# Reading a nanobody interface on UPF0301 protein CML78_00850

Begin with a glutamate. It sits on a helix of the target, and two binder side chains, a glutamine and an arginine, reach for it at once. Around it the surface changes character: greasy leucines and an isoleucine on one side, a strand edge with exposed backbone on another, and a second glutamate further along.

The target is UPF0301 protein CML78_00850, from Alphaproteobacteria. The binder is a nanobody. Numbering simply runs along each chain.

Target sequence: MSDTPTHISLAGRFLIAMPGMGDAGFDRSVIYMFAHDDEGAMGFTVNRPTDGLTLGEIASNLPASVSETGLRNLPVFVGGPVQPESGFVLHSIEPHADNTDQNTNQGQVGVTQSLDILVQAAEGKGPEYMRLVLGYAGWGPGQLENEIQENAWLIIEADVKDVFDVDVEGLYKRLIGRLGIDLAKLSQSGGEA

Starting nanobody: QVQLQESGGGLVQAGGSLRLSCAASGTTVSDNQMGWYRQAPGKEREFVAAIARNGRTRYADSVKGRFTISRDNAKNTVYLQMNSLKPEDTAVYYCAVFEINLEGFSIRRYWGQGTQVTVSS

Backbone model:
């Protein structure tokens, strides 16, 4: 009964869609994987800003102390096609771990749907980095694994600084360049071209 | 049912002015973020201006100092005053509302049908 498919959790890594998938709105998207197990996977695109929506505009519906934060010009991002009206706050995890270092080994990003984190930030108590996203990318059981076997995705280690990088326009190219690879060769090296 | 109806577009000479209006129904302009966006032929839709619930405004760099967003809460209408128009401002202009639900953090977006603005040289 060791069906240990346990290949691996991709939580804490980036996925980038291979060219020519022709699928979805994921072309050139950089997806940060938050969760991945045998029941599925969940990730957030981190390099697709919305059409001109900012944190301060969302925060204007909160107490004035929040709407006046220095973060008010941060854009809101499209996190993915699932639940596209639902908001999530990606945030850095502060270095002082209270109990365990599990989050340190799997990535350095937390996710919440509570806007209390914005109040904490306005009080100087918040995390170093935050990003607001709408919706997420989701995979059912076995789905991501099958797509990887079909060479649909590049998998790249994620650094916290890349997740929250302000230069989102260049993120895709920087990650591809970090691997030093031609995208066409990656498609072929995935088993066939 | 949220509906946004833009008006006030047309043909104007460079250096001229236009005022766009966006009448809203099924939503309240003073309770929500309202915005103007534009799309030129062959280009992606781009942000122009926004007015937040608390009245704070924000503008794209390309229009700062020339365009002004405002609202009339009694008429449930948002305006875009466009001065010193340039041929590069030629586009279809869209009104938008973003309804934000703080319980559970969600945002619903609605768009108008657009109004054409053409700036001739």
């Amino acid at each position: 009964m060791s069906d240990t498919p346990t290949h691996i959790s991709l939580a804490g890594r980036f996925l980038i869609a291979m060219p020519g998938m022709g699928d979805a709105g994921f072309d050139r998207s950089v997806i940060y994987m938050f969760a991945h197990d045998d029941e599925g996977a969940m990730g957030f695109t981190v390099n697709r800003p919305t059409d001109g929506l900012t944190l301060g505009e969302i925060a204007s519906n909160l107490p004035a102390s929040v709407s006046e934060t220095g973060l008010r010009n941060l854009p809101v991002f499209v996190g993915g096609p699932v639940q596209p009206e639902s908001g999530f706050v990606l945030h850095s995890i502060e270095p002082h771990a209270d109990n365990t270092d599990q989050n340190t080994n799997q990535g350095q990003v937390g996710v919440t749907q509570s806007l209390d984190i914005l109040v904490q930030a306005a009080e100087g108590k918040g995390p170093e980095y935050m990003r607001l996203v709408l919706g997420y990318a989701g995979w059912g059981p076995g789905q991501l694994e099958n797509e990887i076997q079909e060479n649909a995705w590049l998998i790249i280690e994620a650094d916290v600084k890349d997740v929250f990088d302000v230069d989102v326009e260049g993120l895709y190219k920087r990650l591809i360049g970090r691997l030093g690879i031609d995208l066409a060769k990656l498609s072929q090296s995935g088993g066939e071209a | 049912q949220v509906q946004l109806q833009e008006s006030g577009g047309g043909l104007v000479q460079a250096g001229g002015s236009l005022r766009l209006s966006c009448a809203a129904s099924g939503t309240t302009v003073s309770d929500n973020q309202m915005g103007w966006y534009r799309q030129a032929p062959g280009k992606e839709r781009e942000f122009v201006a926004a007015i937040a619930r608390n009245g704070r405004t924000r503008y794209a760099d390309s229009v700062k100092g020339r365009f002004t967003i405002s609202r009339d809460n009694a008429k449930n209408t948002v305006y875009l005053q466009m001065n010193s128009l340039k041929p590069e401002d030629t586009a279809v202009y869209y009104c938008a509302v973003f309804e934000i639900n703080l319980e559970g953090f969600s945002i619903r977006r609605y768009w108008g049908q657009g109004t054409q603005v053409t700036v001739s040289s």

That first glutamate is the target's E57. Nothing here is measured: the structures are computed, and each effect comes from comparing how a structure prediction model rates the interfaces.

In the starting design, the binder's Q33 and R58 hydrogen-bond and salt-bridge to E57, respectively. R56 pairs with the target's E68, and R108 with its E85. The third loop, CDR3, lays I100, L102, F105 and I107 over the greasy ground, while the backbones of F105 and I107 bond to those of the target's G87 and E85. This is the first incumbent.

## Q33K with N54L

The first mutant changes two binder loops. In CDR1, Q33 hydrogen-bonds to the target's E57; in CDR2, N54 rests against S60. Lysine and leucine replace them. What happens?

The pair is predicted to impair binding severely, so the incumbent stays. The model settles on no reliable placement for either new side chain. Leucine is a poor match for a polar serine, which may contribute, but lysine beside a glutamate looks reasonable on charge. The contacts don't say which replacement does the damage.

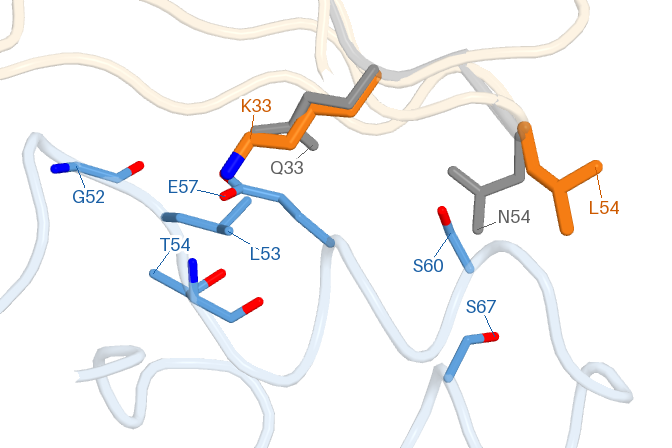
Q33K and N54L in orange, the old side chains in gray, and target residues including E57 and S60 in blue, with the mutant laid onto the earlier design's pose. The close-ups each come from a single predicted structure, whose polar contacts are dashed; the discussion ignores those that don't recur across predictions.

## S106T

S106, in CDR3, lies near the target's E85, S86 and G87 but makes little contact with them. Threonine adds one methyl group.

This mutant is a better predicted binder and becomes the incumbent. T106 now rests against E85. Nearby, L102 gains contact with L115, while F105 loses F88. The likely reason is modest: a slightly larger side chain fills space that serine leaves open.

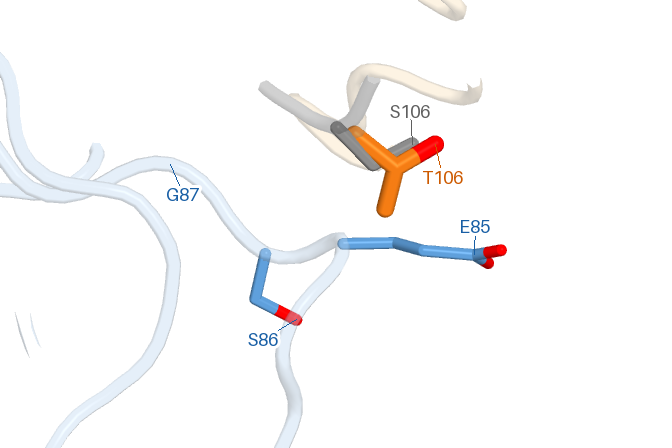
S106T beside the target's E85, S86 and G87.

## N54D

In the new incumbent, N54 touches the target's S60 and hydrogen-bonds to E68. Aspartate is almost the same size, but it carries a negative charge.

N54D ranks far lower, and the incumbent holds its place. No trustworthy position emerges for D54. The simplest inference is repulsion, since an acid now faces the acid E68.

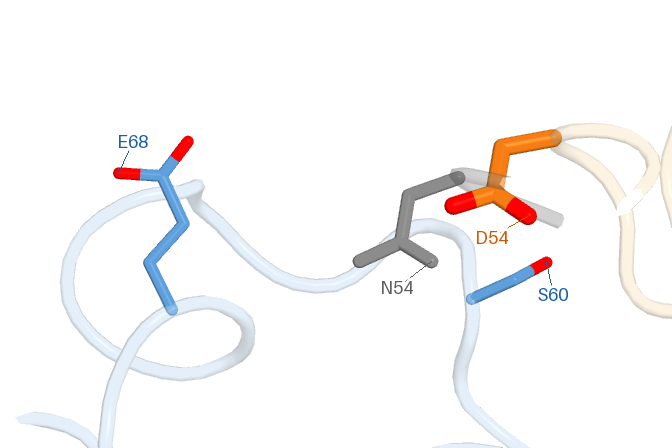
N54D near the target's S60 and E68.

## Q33T with N54D

N54D returns, now with Q33T. The glutamine being replaced hydrogen-bonds to E57 and to the backbone of the target's G52. Threonine is shorter, and still polar.

The double mutant is predicted to be strongly deleterious; the incumbent survives. Neither new residue is placed with confidence. Because N54D is also heavily penalized alone, it probably accounts for much of this loss, and Q33T can't be judged from this pair.

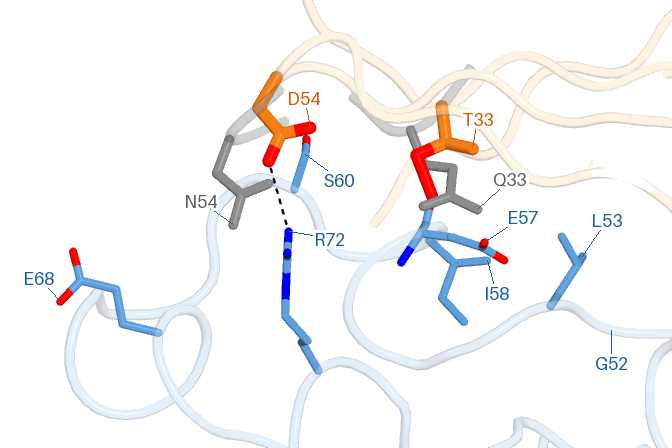
Q33T and N54D, with target residues including G52, E57, S60 and E68.

## Q33Y with I107V

Position 33 changes again, this time to a large aromatic residue. In CDR3, I107 becomes valine, one carbon smaller. I107 lies against the target's L53, I58 and L134, and its backbone pairs with that of E85.

A large predicted loss follows, and the incumbent remains. The model is unsure where Y33 and V107 go. Tyrosine's bulk could crowd the spot where glutamine reached E57 and G52, but the pair doesn't separate the two effects.

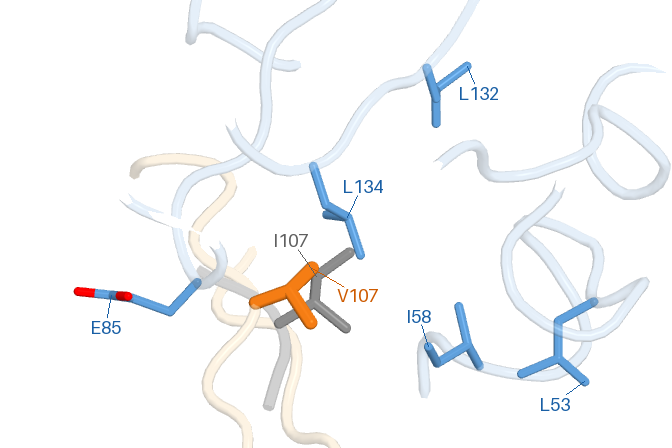
I107V among the target's L53, I58, E85, L132 and L134.

## R53N

R53, in CDR2, lies along the target's N61. Asparagine is shorter and uncharged.

The result is a much poorer predicted binder, so R53 is kept. N53 has no dependable placement. Its shorter side chain offers less surface to lay against N61, a plausible reason, though one contact seems a thin explanation for so large a drop.

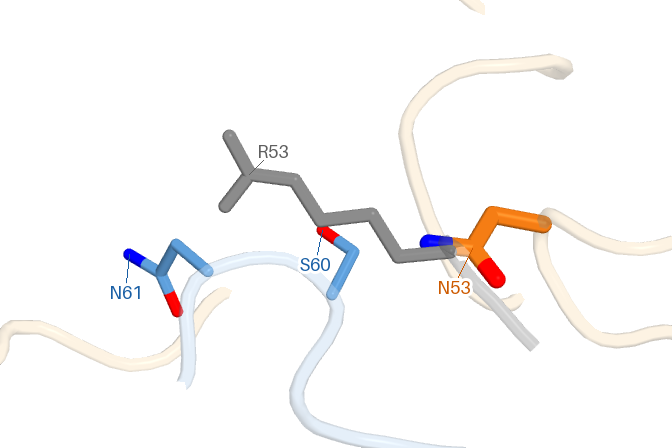
R53N beside the target's S60 and N61.

## D31N with L102R

D31, in CDR1, comes near the target's N61 with scarcely any contact. L102, in CDR3, sits against L115. The first replacement removes a charge; the second brings one in.

Binding is predicted to suffer badly, and the incumbent is unchanged. Neither side chain finds a confident position. The contacts cast more suspicion on L102R, which puts a charge against a greasy leucine, but D31N is not cleared.

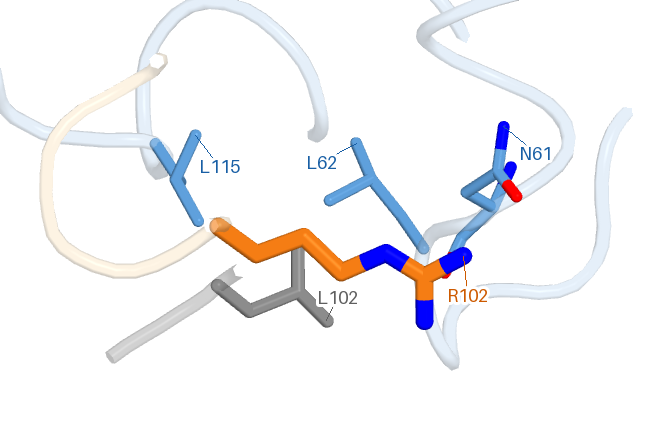
L102R near the target's N61, L62 and L115, laid onto the earlier design's pose.

## R56L with F98G

R56, in CDR2, forms a salt bridge with the target's E68. F98, in CDR3, covers L53. Leucine gives up the charge, and glycine gives up the whole aromatic side chain.

This mutant ranks far below the incumbent, which stays. The model can't position L56 or G98 reliably. Each replacement removes the very feature that made its contact, so either or both could be responsible.

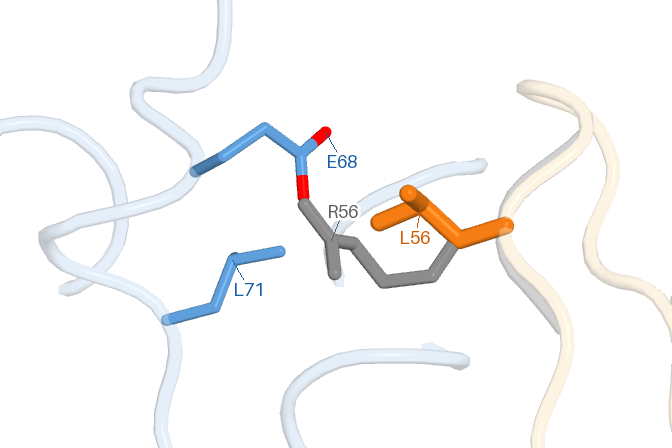
R56L near the target's E68 and L71, laid onto the earlier design's pose.

## A52R with L102Q

A52, in CDR2, approaches E57 and S60 without really engaging them. L102 still rests on L115. Arginine brings length and charge to the first position, glutamine brings polarity to the second.

The prediction is strongly deleterious, and the incumbent carries on. Both new side chains are left without a clear pose. A polar group against L115 is a likely handicap; whether the bulk of R52 adds to it is unresolved.

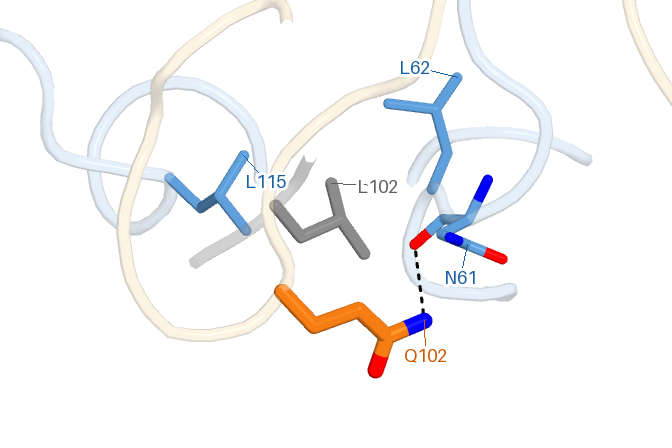
L102Q near the target's N61, L62 and L115.

## I100Y with I107E

Two CDR3 isoleucines change. I100 touches the target's I58 and N61. I107 touches L53, I58 and L134, with its backbone paired to E85. They become tyrosine and glutamate.

Binding is predicted to be greatly impaired, and the incumbent stands. No firm placement appears for either residue. A negative charge at 107 would sit among greasy residues and close to the acid E85, a good reason for suspicion, though I100Y may share the blame.

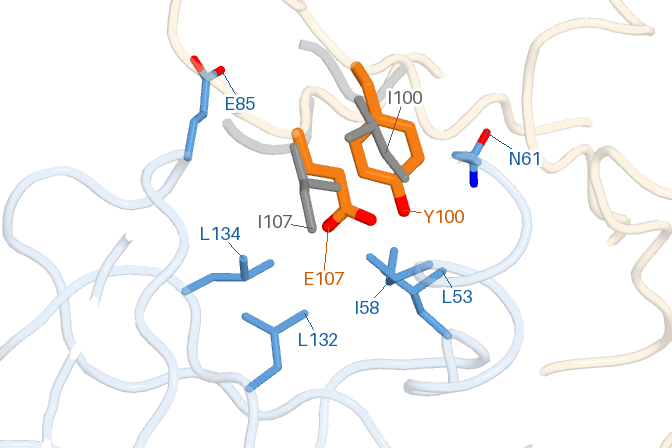
I100Y and I107E near target residues including I58, N61, E85 and L134, laid onto the earlier design's pose.

## L102V with I107V

Now both greasy positions shrink slightly. L102 gives up its place on L115 to valine, and I107, with its contacts to L53, I58 and L134, does the same.

The pair is a predicted gain and becomes the incumbent. V102 touches N61, L62 and L115. V107 keeps its backbone pairing with E85 and its contact with L134, but loses L53 and I58. F105 picks up I58 and F88 and drops Q113, while I100 leaves N61. Smaller side chains may let the loop settle more closely, but the credit belongs to the pair. I107V is evidently tolerable in this company.

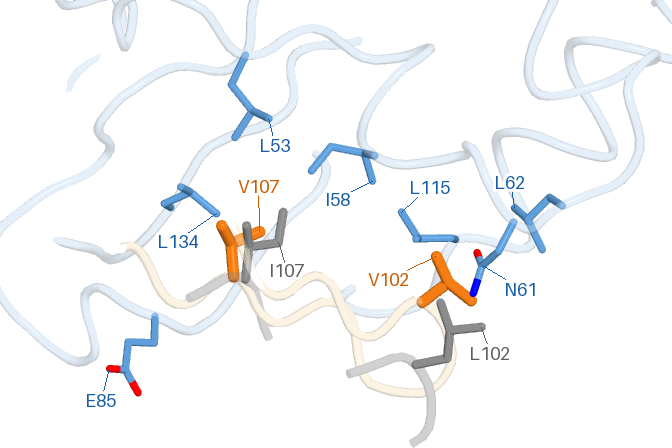
L102V and I107V among target residues including N61, L62, E85, L115 and L134.

## Q33T with F105Y

Q33T returns with a new partner. Q33 hydrogen-bonds to E57 and to the backbone of G52. F105 spreads over I58, G87, F88, V89, L115 and L132, with its backbone paired to G87. Tyrosine keeps the ring and adds a hydroxyl.

This mutant ranks higher and becomes the incumbent. T33 merely touches E57, its hydrogen bonds gone. Y105 keeps the G87 pairing, shifts toward Q113, S114 and L118, and hydrogen-bonds to the backbone of S114, something phenylalanine's side chain can't do. That is a likely source of the gain, though the pair doesn't prove it. Elsewhere, the backbone of R53 now bonds to S60, and R56 is no longer close to the target's R72.

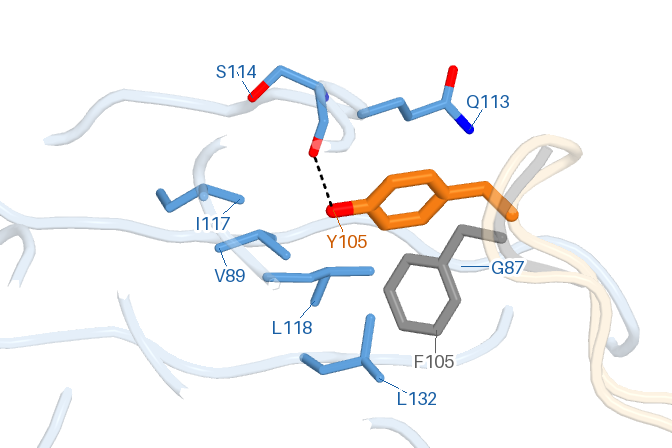
F105Y near target residues including G87, V89, S114, L118 and L132.

## V102L with Y105F

Both replacements restore starting residues. V102 now touches I58, N61, L62, L115 and L118; Y105 has its ring contacts and the bond to S114's backbone.

Together they are predicted to impair binding severely, so the incumbent stays. L102 retains only N61 and L115. F105 regains I58, F88 and L115, but its bond to S114 is gone. R56 also drifts back toward R72, like charge near like charge. Which reversal costs more is unclear from this mutant.

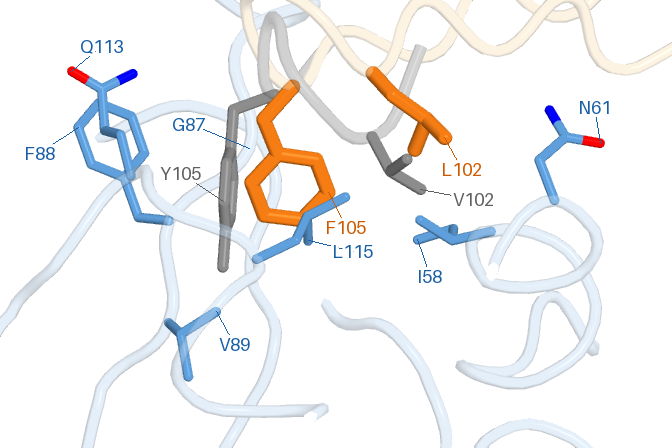
V102L and Y105F near target residues including I58, N61, G87, F88 and L115.

## V102L

Here the same leucine goes in alone, while Y105 remains. The valine it replaces has those five contacts: I58, N61, L62, L115 and L118.

On its own, V102L is a much poorer predicted binder, and V102 stays. L102 holds N61, L62 and L115 but loses I58 and L118. Though larger, leucine touches less, which suggests a matter of fit rather than greasiness. It probably explains part of the previous loss; Y105F's own share remains unknown.

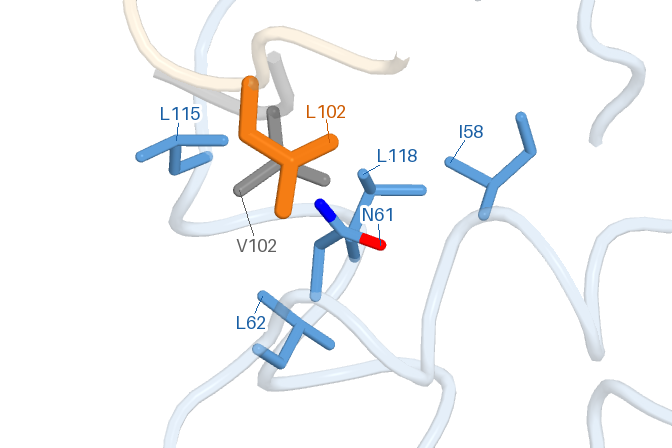
V102L near the target's I58, N61, L62, L115 and L118.

## I100D

I100 lies against E57, I58 and N61, and its backbone bonds to N61. Aspartate swaps a greasy side chain for an acid.

The replacement is predicted to be highly deleterious; the incumbent keeps I100. D100 has no settled pose. A negative charge next to E57 and a greasy isoleucine is a sensible suspect.

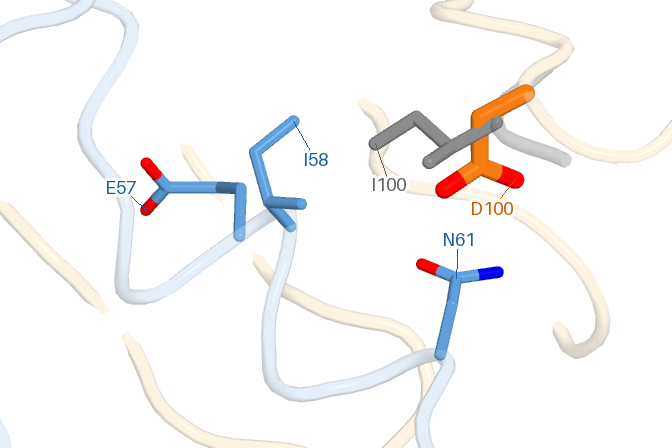
I100D near the target's E57, I58 and N61, laid onto the earlier design's pose.

## R53Y with V102Q

R53's backbone bonds to S60, and V102 has its greasy contacts around I58 and L115. Tyrosine and glutamine take over.

The mutant ranks far lower, leaving the incumbent in place. Neither residue is confidently positioned. Glutamine's polarity suits that greasy patch poorly, but R53Y could matter too.

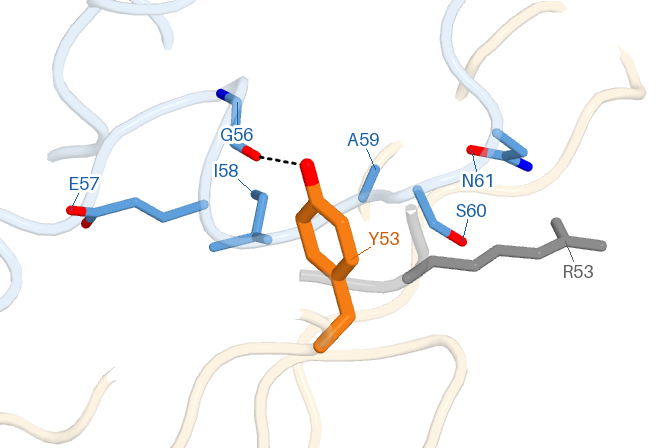
R53Y near target residues including E57, I58, S60 and N61.

## Y105D

Y105 combines broad ring contacts, the bond to S114's backbone and its own backbone pairing with G87. Aspartate is small, charged and has no ring.

A large predicted loss results, and Y105 remains. The model gives D105 no reliable place. Losing the aromatic surface and putting a charge near V89, L118 and L132 is the probable cause.

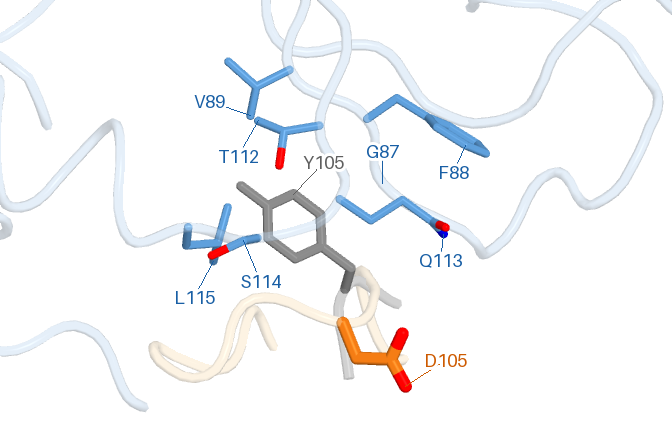
Y105D near target residues including G87, V89, S114 and L115.

## R58K

We return to E57. R58 forms a salt bridge with it, hydrogen-bonds to the backbone of G52 and touches T54. Lysine keeps the positive charge.

Even so, binding is predicted to be greatly impaired, and the incumbent keeps R58. K58 is not placed with confidence. Arginine can form more hydrogen bonds at once than lysine, so charge alone may not be enough here.

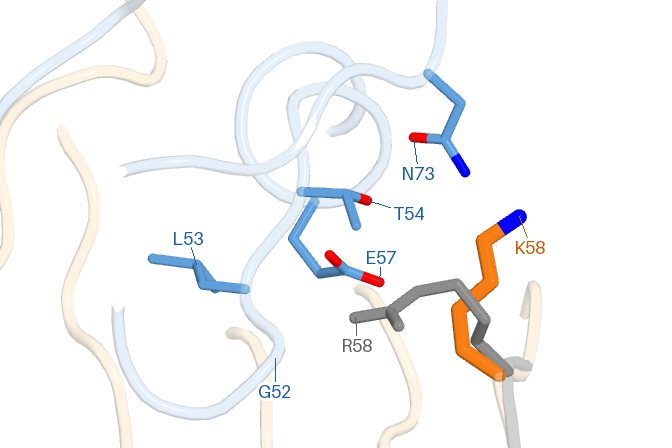
R58K near the target's G52, L53, T54, E57 and N73, laid onto the earlier design's pose.

## The final design

The overall best is the incumbent formed by Q33T with F105Y, which also carries S106T, L102V and I107V. It is a far better predicted binder than the starting design, and its modelled interface is confident.

Final nanobody: QVQLQESGGGLVQAGGSLRLSCAASGTTVSDNTMGWYRQAPGKEREFVAAIARNGRTRYADSVKGRFTISRDNAKNTVYLQMNSLKPEDTAVYYCAVFEINVEGYTVRRYWGQGTQVTVSS

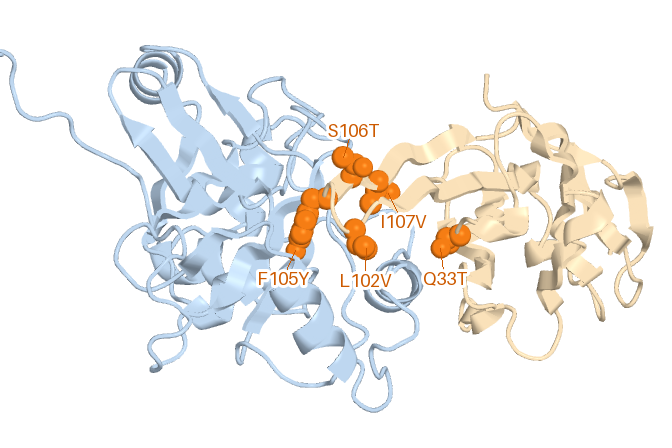
The whole final complex, with the target in pale blue, the binder in pale orange and the side chains that differ from the start as orange spheres.

## What this target wants from a binder

The predictions favor arginines facing the target's acids. R58 serves E57, and lysine is no substitute. R56 serves E68, though its loss was seen only alongside F98G. R108 pairs with E85 and was never varied. R53 is also best kept: asparagine fails alone, and tyrosine fails in company.

At 54, they favor neutral, polar asparagine. Aspartate fails alone beside E68, and leucine fails in a pair. At 33, threonine is acceptable with Y105, while lysine and tyrosine appear only in losing pairs.

In CDR3, the greasy patch calls for greasy side chains of the right size. Valine beats leucine at 102 in a direct comparison, and arginine and glutamine lose there, always with partners. Isoleucine suits 100, where aspartate fails alone. Valine works at 107 alongside V102, whereas glutamate there belongs to a losing pair. Position 105 wants an aromatic ring, probably tyrosine for its bond to S114's backbone, and certainly not aspartate by these predictions. Threonine at 106 is a small, isolated gain.

What to avoid, then, is new negative charge near E57, E68 or E85, polar or charged groups against L115 and its neighbors, and the assumption that a bigger greasy side chain will make more contact.